Interviewer: The surface this binder covers is a largely helical, hydrophobic face of Dnd system-associated protein 4 from Cyanobacterium, with charged residues scattered around it.

The target sequence is: MVSRIRIDQNKALFVQSLIGNKDNPEGVFETYADIVAFAAAVGKKYDCRLPLEHISQEPSPISLDVFISRGYDLLMDILAITTMEDVQCLAGEGQKKDEQRIIIFEEYANGGLSYLQEQLVGAIDYQERILLLLNQERYNNNPVHEFDLSRFL

The starting design, a 93-residue minibinder, is: MKKKKEEEEEKEELLKLIDFAKEKVDILEDRPLFEPNGKFAIFAAFVLILYEIIKYIKKILSDEEKFEYYEILIKIIKKLLEQIFEEEIEEKQ

Predicted structure:
Amino acid sequence: MVSRIRIDQNKALFVQSLIGNKDNPEGVFETYADIVAFAAAVGKKYDCRLPLEHISQEPSPISLDVFISRGYDLLMDILAITTMEDVQCLAGEGQKKDEQRIIIFEEYANGGLSYLQEQLVGAIDYQERILLLLNQERYNNNPVHEFDLSRFL
Amino acid sequence: MKKKKEEEEEKEELLKLIDFAKEKVDILEDRPLFEPNGKFAIFAAFVLILYEIIKYIKKILSDEEKFEYYEILIKIIKKLLEQIFEEEIEEKQ
Repeated sequence: MVSRIRIDQNKALFVQSLIGNKDNPEGVFETYADIVAFAAAVGKKYDCRLPLEHISQEPSPISLDVFISRGYDLLMDILAITTMEDVQCLAGEGQKKDEQRIIIFEEYANGGLSYLQEQLVGAIDYQERILLLLNQERYNNNPVHEFDLSRFL
Repeated sequence: MKKKKEEEEEKEELLKLIDFAKEKVDILEDRPLFEPNGKFAIFAAFVLILYEIIKYIKKILSDEEKFEYYEILIKIIKKLLEQIFEEEIEEKQ
């Protein structure tokens, strides 16, 4: 049985607005899977985890294989381990292992989408706002180096 | 004895992976804003949770009963870093 990653219906339009293409050149991400994976990291970082209420059909549930092909299964594993604090969450057989990882991943993605939606309220340039978020994390990972000469240029 | 020596080698490898990750995140500004095949998204996700990963690893390394976690953490983190940075990470010989 192929597992799928679901998106909450109340995030569907926001997720669509983040897709970059010829009709939306201001979009940040190439695919819905990219958005979900990024949002899951946002949710974990800011401790925003929300159960799904209604399942979106547009975007429809995404096959786990799509995430695996882009390396997001490794992200799912890390999110599961750091959340459950037990590597045995990765040792289960097929569907059981996938179920736990998927629930954690989906709920952090849903919480992360709520966080992003709020952070991007009124934003004209989503790419700029997302880059600002990432730059803040770089400073937090290196709090002592506020005058790094490489940044002078 | 043998088991403890192997644990120490894996502990050192985990610490090297963390140092590698910190160094690579510092060069974020050189990375293109949009990269195909999800490379921007996975890099950005990693930047956001690196601190959480480091916290968890420090917790595992301080608990002698968690030595079983070393090998699988090394495998996951190494594969993730290699995919994000497209570099083969040197293995301990």

How does it sit?

Designer: Its second helix lies across target F38, A41, V42, L75 and L134. Its third covers target L74, I78 and V87, and its first reaches target R138. All structures and binding effects here are computed estimates, untested by experiment. Each trial is compared with the parent, the best design so far.

Interviewer: The first trial is L to Y at position 48. This second-helix leucine nestles against target F38, A41, V42, L134 and E137. Which binds more strongly, variant or parent?

Designer: The parent, by a wide predicted margin. The variant has no reliable docked pose. I infer that the larger, polar-tipped ring fits poorly with the binder seated this way.

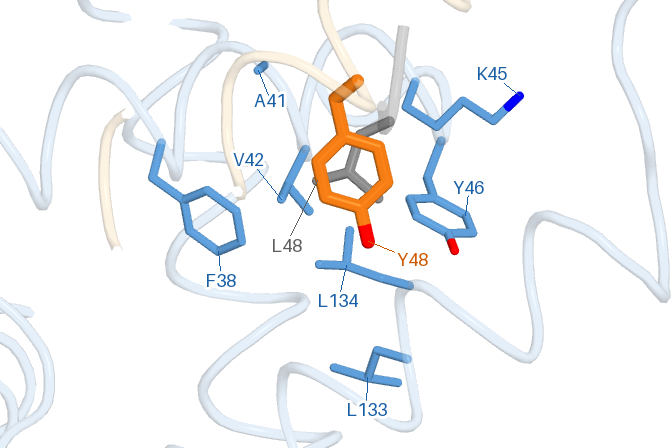
L to Y at position 48 near target F38, V42 and L134, with the old side chain gray, the new one orange and target residues blue. The close-ups each come from a single predicted structure, whose polar contacts are dashed; the text counts only contacts that most of the models share.

Interviewer: Next come P to L at position 36, A to R at 41 and L to Y at 48. Loop residue P36 grazes target E30, binder A41 rests on target F29 and D34, and L48 sits as before. Is binding diminished?

Designer: Yes, severely, in the prediction, and again no convincing pose emerges. Arginine may be awkward beside target F29, but the tyrosine alone already does comparable damage, so the other edits cannot be judged.

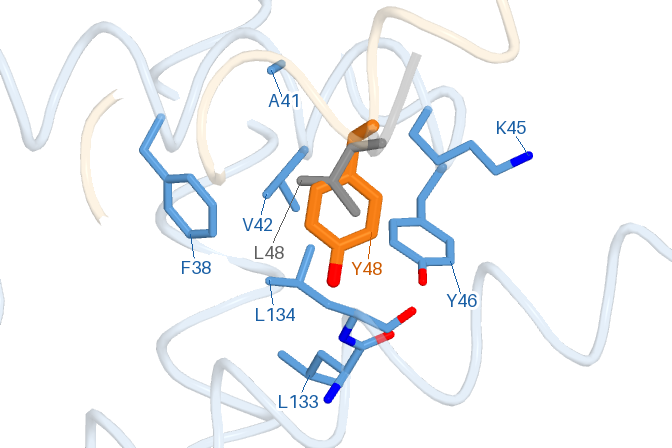
L to Y at position 48, with target F38, A41, V42 and L134.

Interviewer: Now E to I at position 52, where the second-helix glutamate only brushes target K44 and T82. Harmful or helpful?

Designer: Harmful, the prediction says. Isoleucine packs against target A41, K44 and K45, but the binder shifts. Despite new contacts elsewhere, binder F40 leaves target L134, I42 leaves target Y72, and I49 leaves target A41. An acid probably suits those neighboring lysines better.

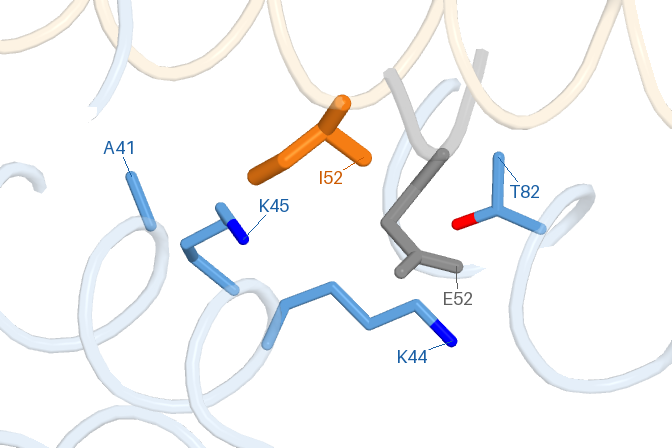
E to I at position 52, with target A41, K44 and K45.

Interviewer: How does L to F at position 28 rank? That first-helix leucine hardly reaches target R138.

Designer: The two look equivalent in predicted binding. Residue 28 now hydrogen-bonds to target R138, but through the backbone, which needs no particular side chain. The parent stays.

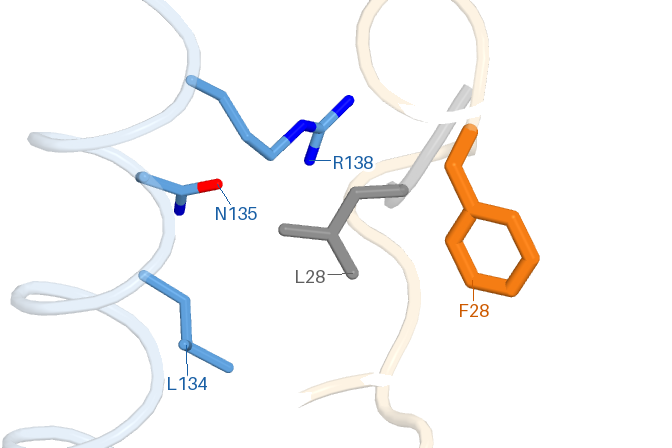
L to F at position 28, near target L134, N135 and R138.

Interviewer: Does I to L at position 42 diminish binding? The isoleucine, in the second helix, lies on target G71 and Y72.

Designer: No, predicted binding is essentially unchanged. Leucine covers the same residues, and binder K59 picks up packing against target E85. Either hydrophobic shape seems to serve, and isoleucine stays.

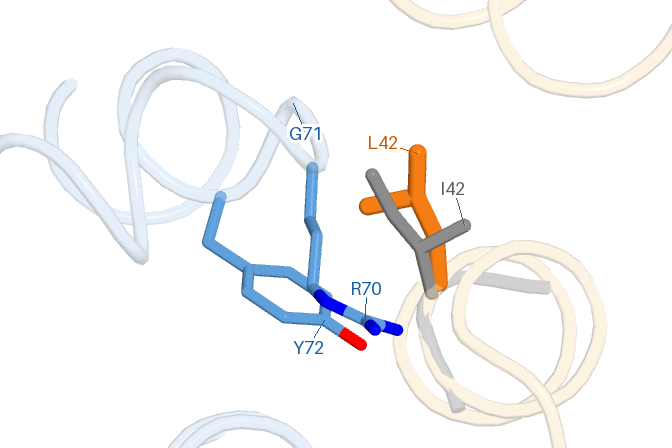
I to L at position 42, with target G71 and Y72.

Interviewer: Take K to E at position 22, a first-helix lysine with no lasting target contact. Does that help or hurt?

Designer: It is predicted to help, and this becomes the parent. The glutamate has no steady partner in this comparison either, but the pose shifts and binder F46 settles onto target L75. The charge reversal may act indirectly; local contacts don't explain the gain.

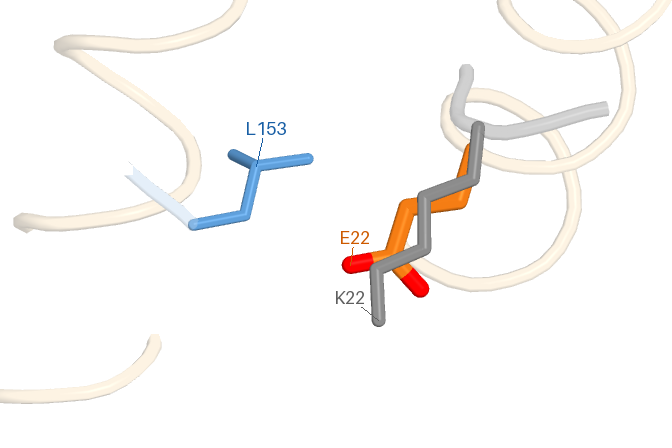
K to E at position 22 near target L153, with the old binder laid onto the new pose.

Interviewer: The next trial combines A to L at position 41, L to Y at 48 and Y to F at 56, all in the second helix. In this parent, binder A41 touches target F29; L48 touches target A41, V42 and K45; and Y56 touches target I81, T82 and E85. Which design ranks higher?

Designer: The variant is predicted to bind more strongly, so all three edits carry forward. L41 reaches target F29, F38, I130 and L134. Y48 lies on target A41 and K45, and F56 keeps target T82 and E85. The pose moves, bringing binder R31 and L33 against target R138.

Leucine plausibly fills hydrophobic space that alanine leaves empty, and the altered seating may accommodate the tyrosine that fared so badly earlier. No single edit can take the credit, though.

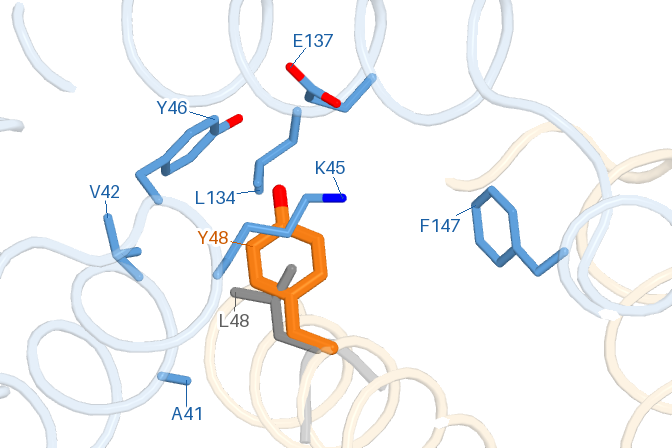
L to Y at position 48, with target A41, V42 and K45.

Interviewer: Now V to Y at position 47, I to Q at 49 and I to F at 76. Binder V47 has no regular contact, I49 lies against target A41, L75, I78 and L79, and third-helix I76 meets target I78. Is binding weakened?

Designer: Yes, the predicted loss is large. Y47 finds no steady partner. Q49 hydrogen-bonds to the backbone of target A41 but loses target I78, while F76 spreads across target L74, D77, I78, I81 and L90. The binder shifts, and its Y69 loses a hydrogen bond to target D86. Burying a polar amide among hydrophobic residues is a plausible cost, but the edits aren't separated.

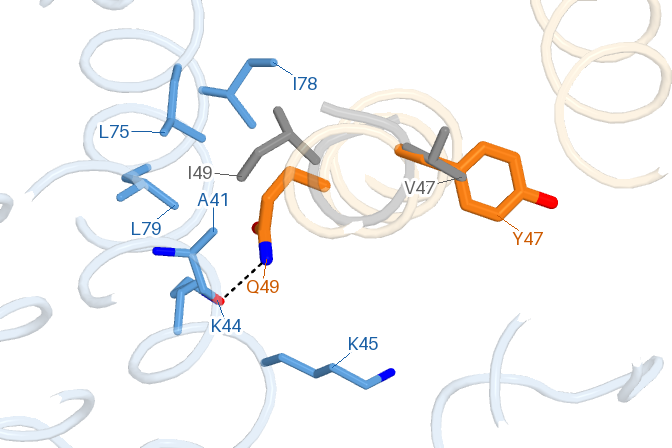
I to Q at position 49 and V to Y at 47, with target A41, K44, L75, I78 and L79.

Interviewer: L to F at position 28 returns on the current parent, where leucine still just skims target R138. Harmful or helpful?

Designer: Neither, by prediction. Phenylalanine also only skims that arginine, so the position seems too peripheral for extra bulk to matter. Leucine remains.

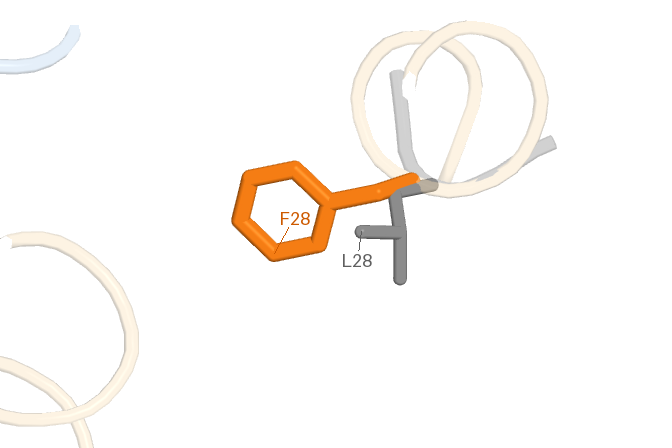
L to F at position 28, with no target residue close enough to be drawn.

Interviewer: How does E to K at position 35 compare? This loop glutamate has no consistent target contact.

Designer: It is predicted to be about level with the parent, which stays. Lysine forms a salt bridge with target D125 and leans on target Q127. Exposed charge pairs often gain little because water already satisfies both partners, which may apply here.

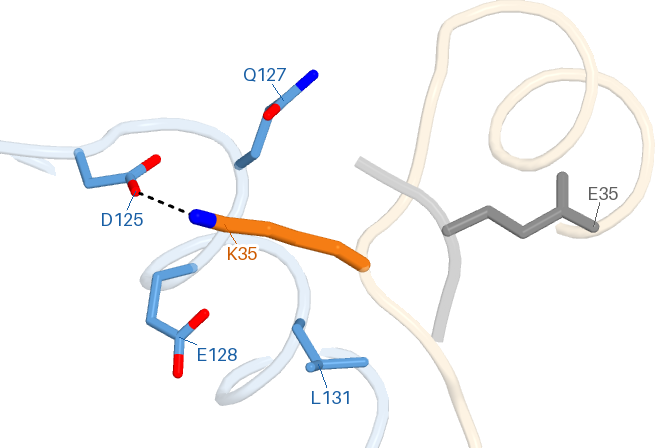
E to K at position 35 near target D125 and Q127, with the old binder laid onto the new pose.

Interviewer: Y to G at position 51 removes a second-helix ring that rests on target V144. Does binding drop?

Designer: No, it is expected to hold about steady. Glycine loses that contact, suggesting the ring contributes little. With nothing gained, tyrosine is kept.

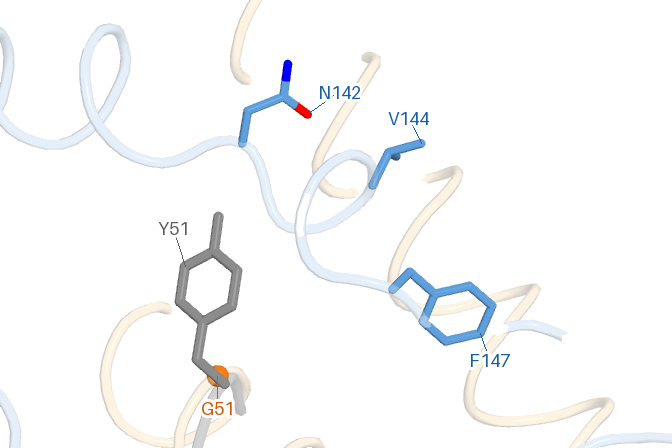
Y to G at position 51, near target V144 and F147.

Interviewer: Next are L to F at position 28, F to L at 40 and I to F at 76. Binder L28 grazes target R138, second-helix F40 lightly touches target L131 and L134, and I76 sits on target I78. What is the effect?

Designer: The combination is predicted to be harmful. F28 packs against target R138 and makes a backbone hydrogen bond to it, while L40 has no steady contact. F76 trades target I78 for D77, I81 and L90, and binder Y69 stops packing on target D86. Since F28 alone is neutral, suspicion falls on the others. F76 appears in two losing combinations and may crowd the third helix, but it is never tested alone.

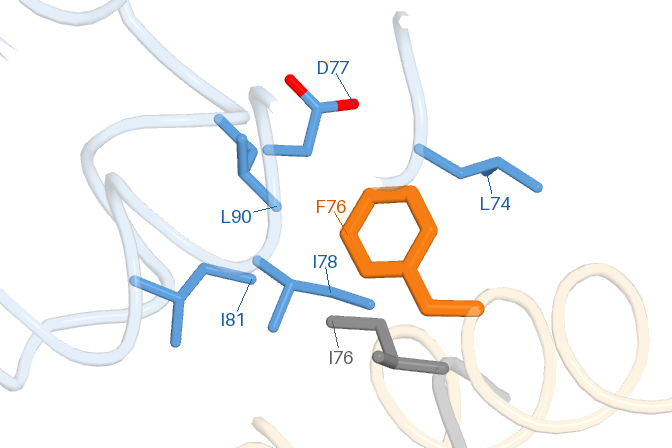
I to F at position 76, with target D77, I78, I81 and L90.

Interviewer: Rank K to E at position 58 against the parent. This second-helix lysine makes only glancing contact with target V144, F147 and D148.

Designer: The parent is predicted to bind far more strongly. Glutamate merely brushes target F152, and binder R31 loses its backbone hydrogen bond to target R138. Repulsion from target D148 is a likely reason, since charge acts even without close packing.

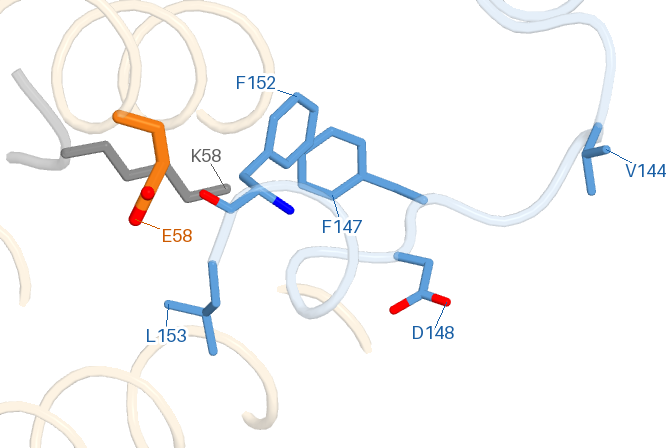
K to E at position 58, with target V144, F147, D148 and F152.

Interviewer: Is binding diminished by F to M at position 40, where the ring is only just touching target L131 and L134?

Designer: No, the prediction is about the same. Methionine makes no stable contact, while binder L33 gains a backbone hydrogen bond to target N135. The ring seems dispensable in this pose, but the parent stands.

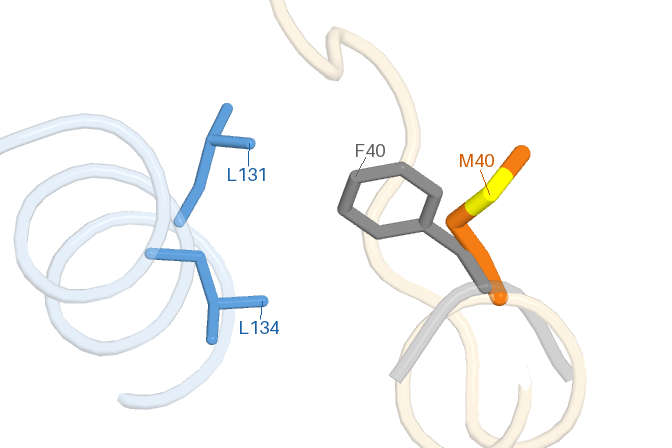
F to M at position 40, with target L131 and L134.

Interviewer: And D to Q at position 26, where the first-helix aspartate hydrogen-bonds to target H145? Helpful or harmful?

Designer: Apparently neither, as modeled. Glutamine gives up the bond and finds no replacement, so that interaction is probably worth little. Aspartate stays.

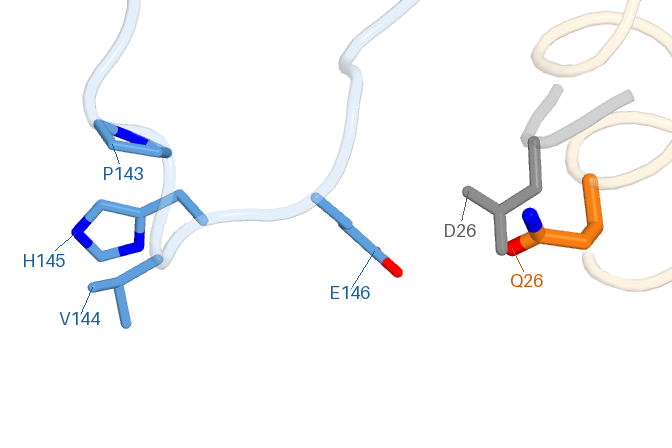
D to Q at position 26, near target V144 and H145.

Interviewer: Which design comes out best overall?

Designer: The one carrying K to E at position 22, A to L at 41, L to Y at 48 and Y to F at 56. It has a confidently modeled interface and is predicted to bind better than the start.

Its sequence is: MKKKKEEEEEKEELLKLIDFAEEKVDILEDRPLFEPNGKFLIFAAFVYILYEIIKFIKKILSDEEKFEYYEILIKIIKKLLEQIFEEEIEEKQ

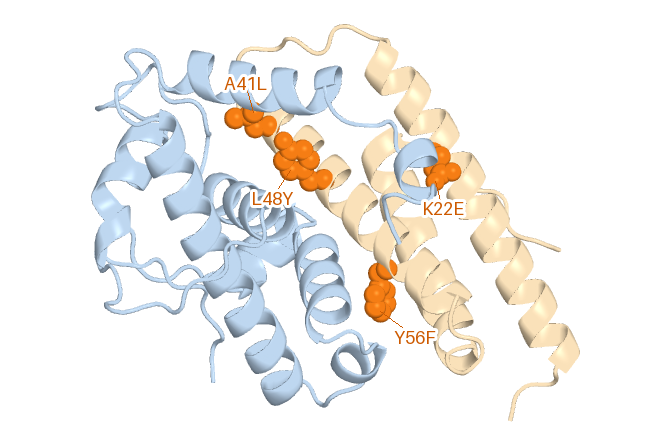
The whole final complex, with the target pale blue, the binder pale orange and side chains that differ from the start as orange spheres.

Interviewer: So what does this target want from a binder?

Designer: The predictions favor a hydrophobic second helix: L41 against target F29, F38, I130 and L134, isoleucine or leucine at 42 by target Y72, F46 on target L75, and I49 against target L75, I78 and L79. F56 covers target T82 and E85. From the third helix, I76 and L80 meet target I78, and Y69 hydrogen-bonds to target D86.

Around that core, they favor lysine at 58 near target D148, glutamate at 52 beside target K44, and glutamate at 22, which lies against target V144 and H145 in the final model. Binder positions 26, 28, 35, 40 and 51 tolerate the single edits tried.

They argue against an acid at 58, isoleucine at 52 and, less certainly, a polar residue at 49 or a large ring at 76. Tyrosine at 48 is favored only in the company of E22, L41 and F56, so a side chain here has to be judged together with the pose the rest of the binder allows.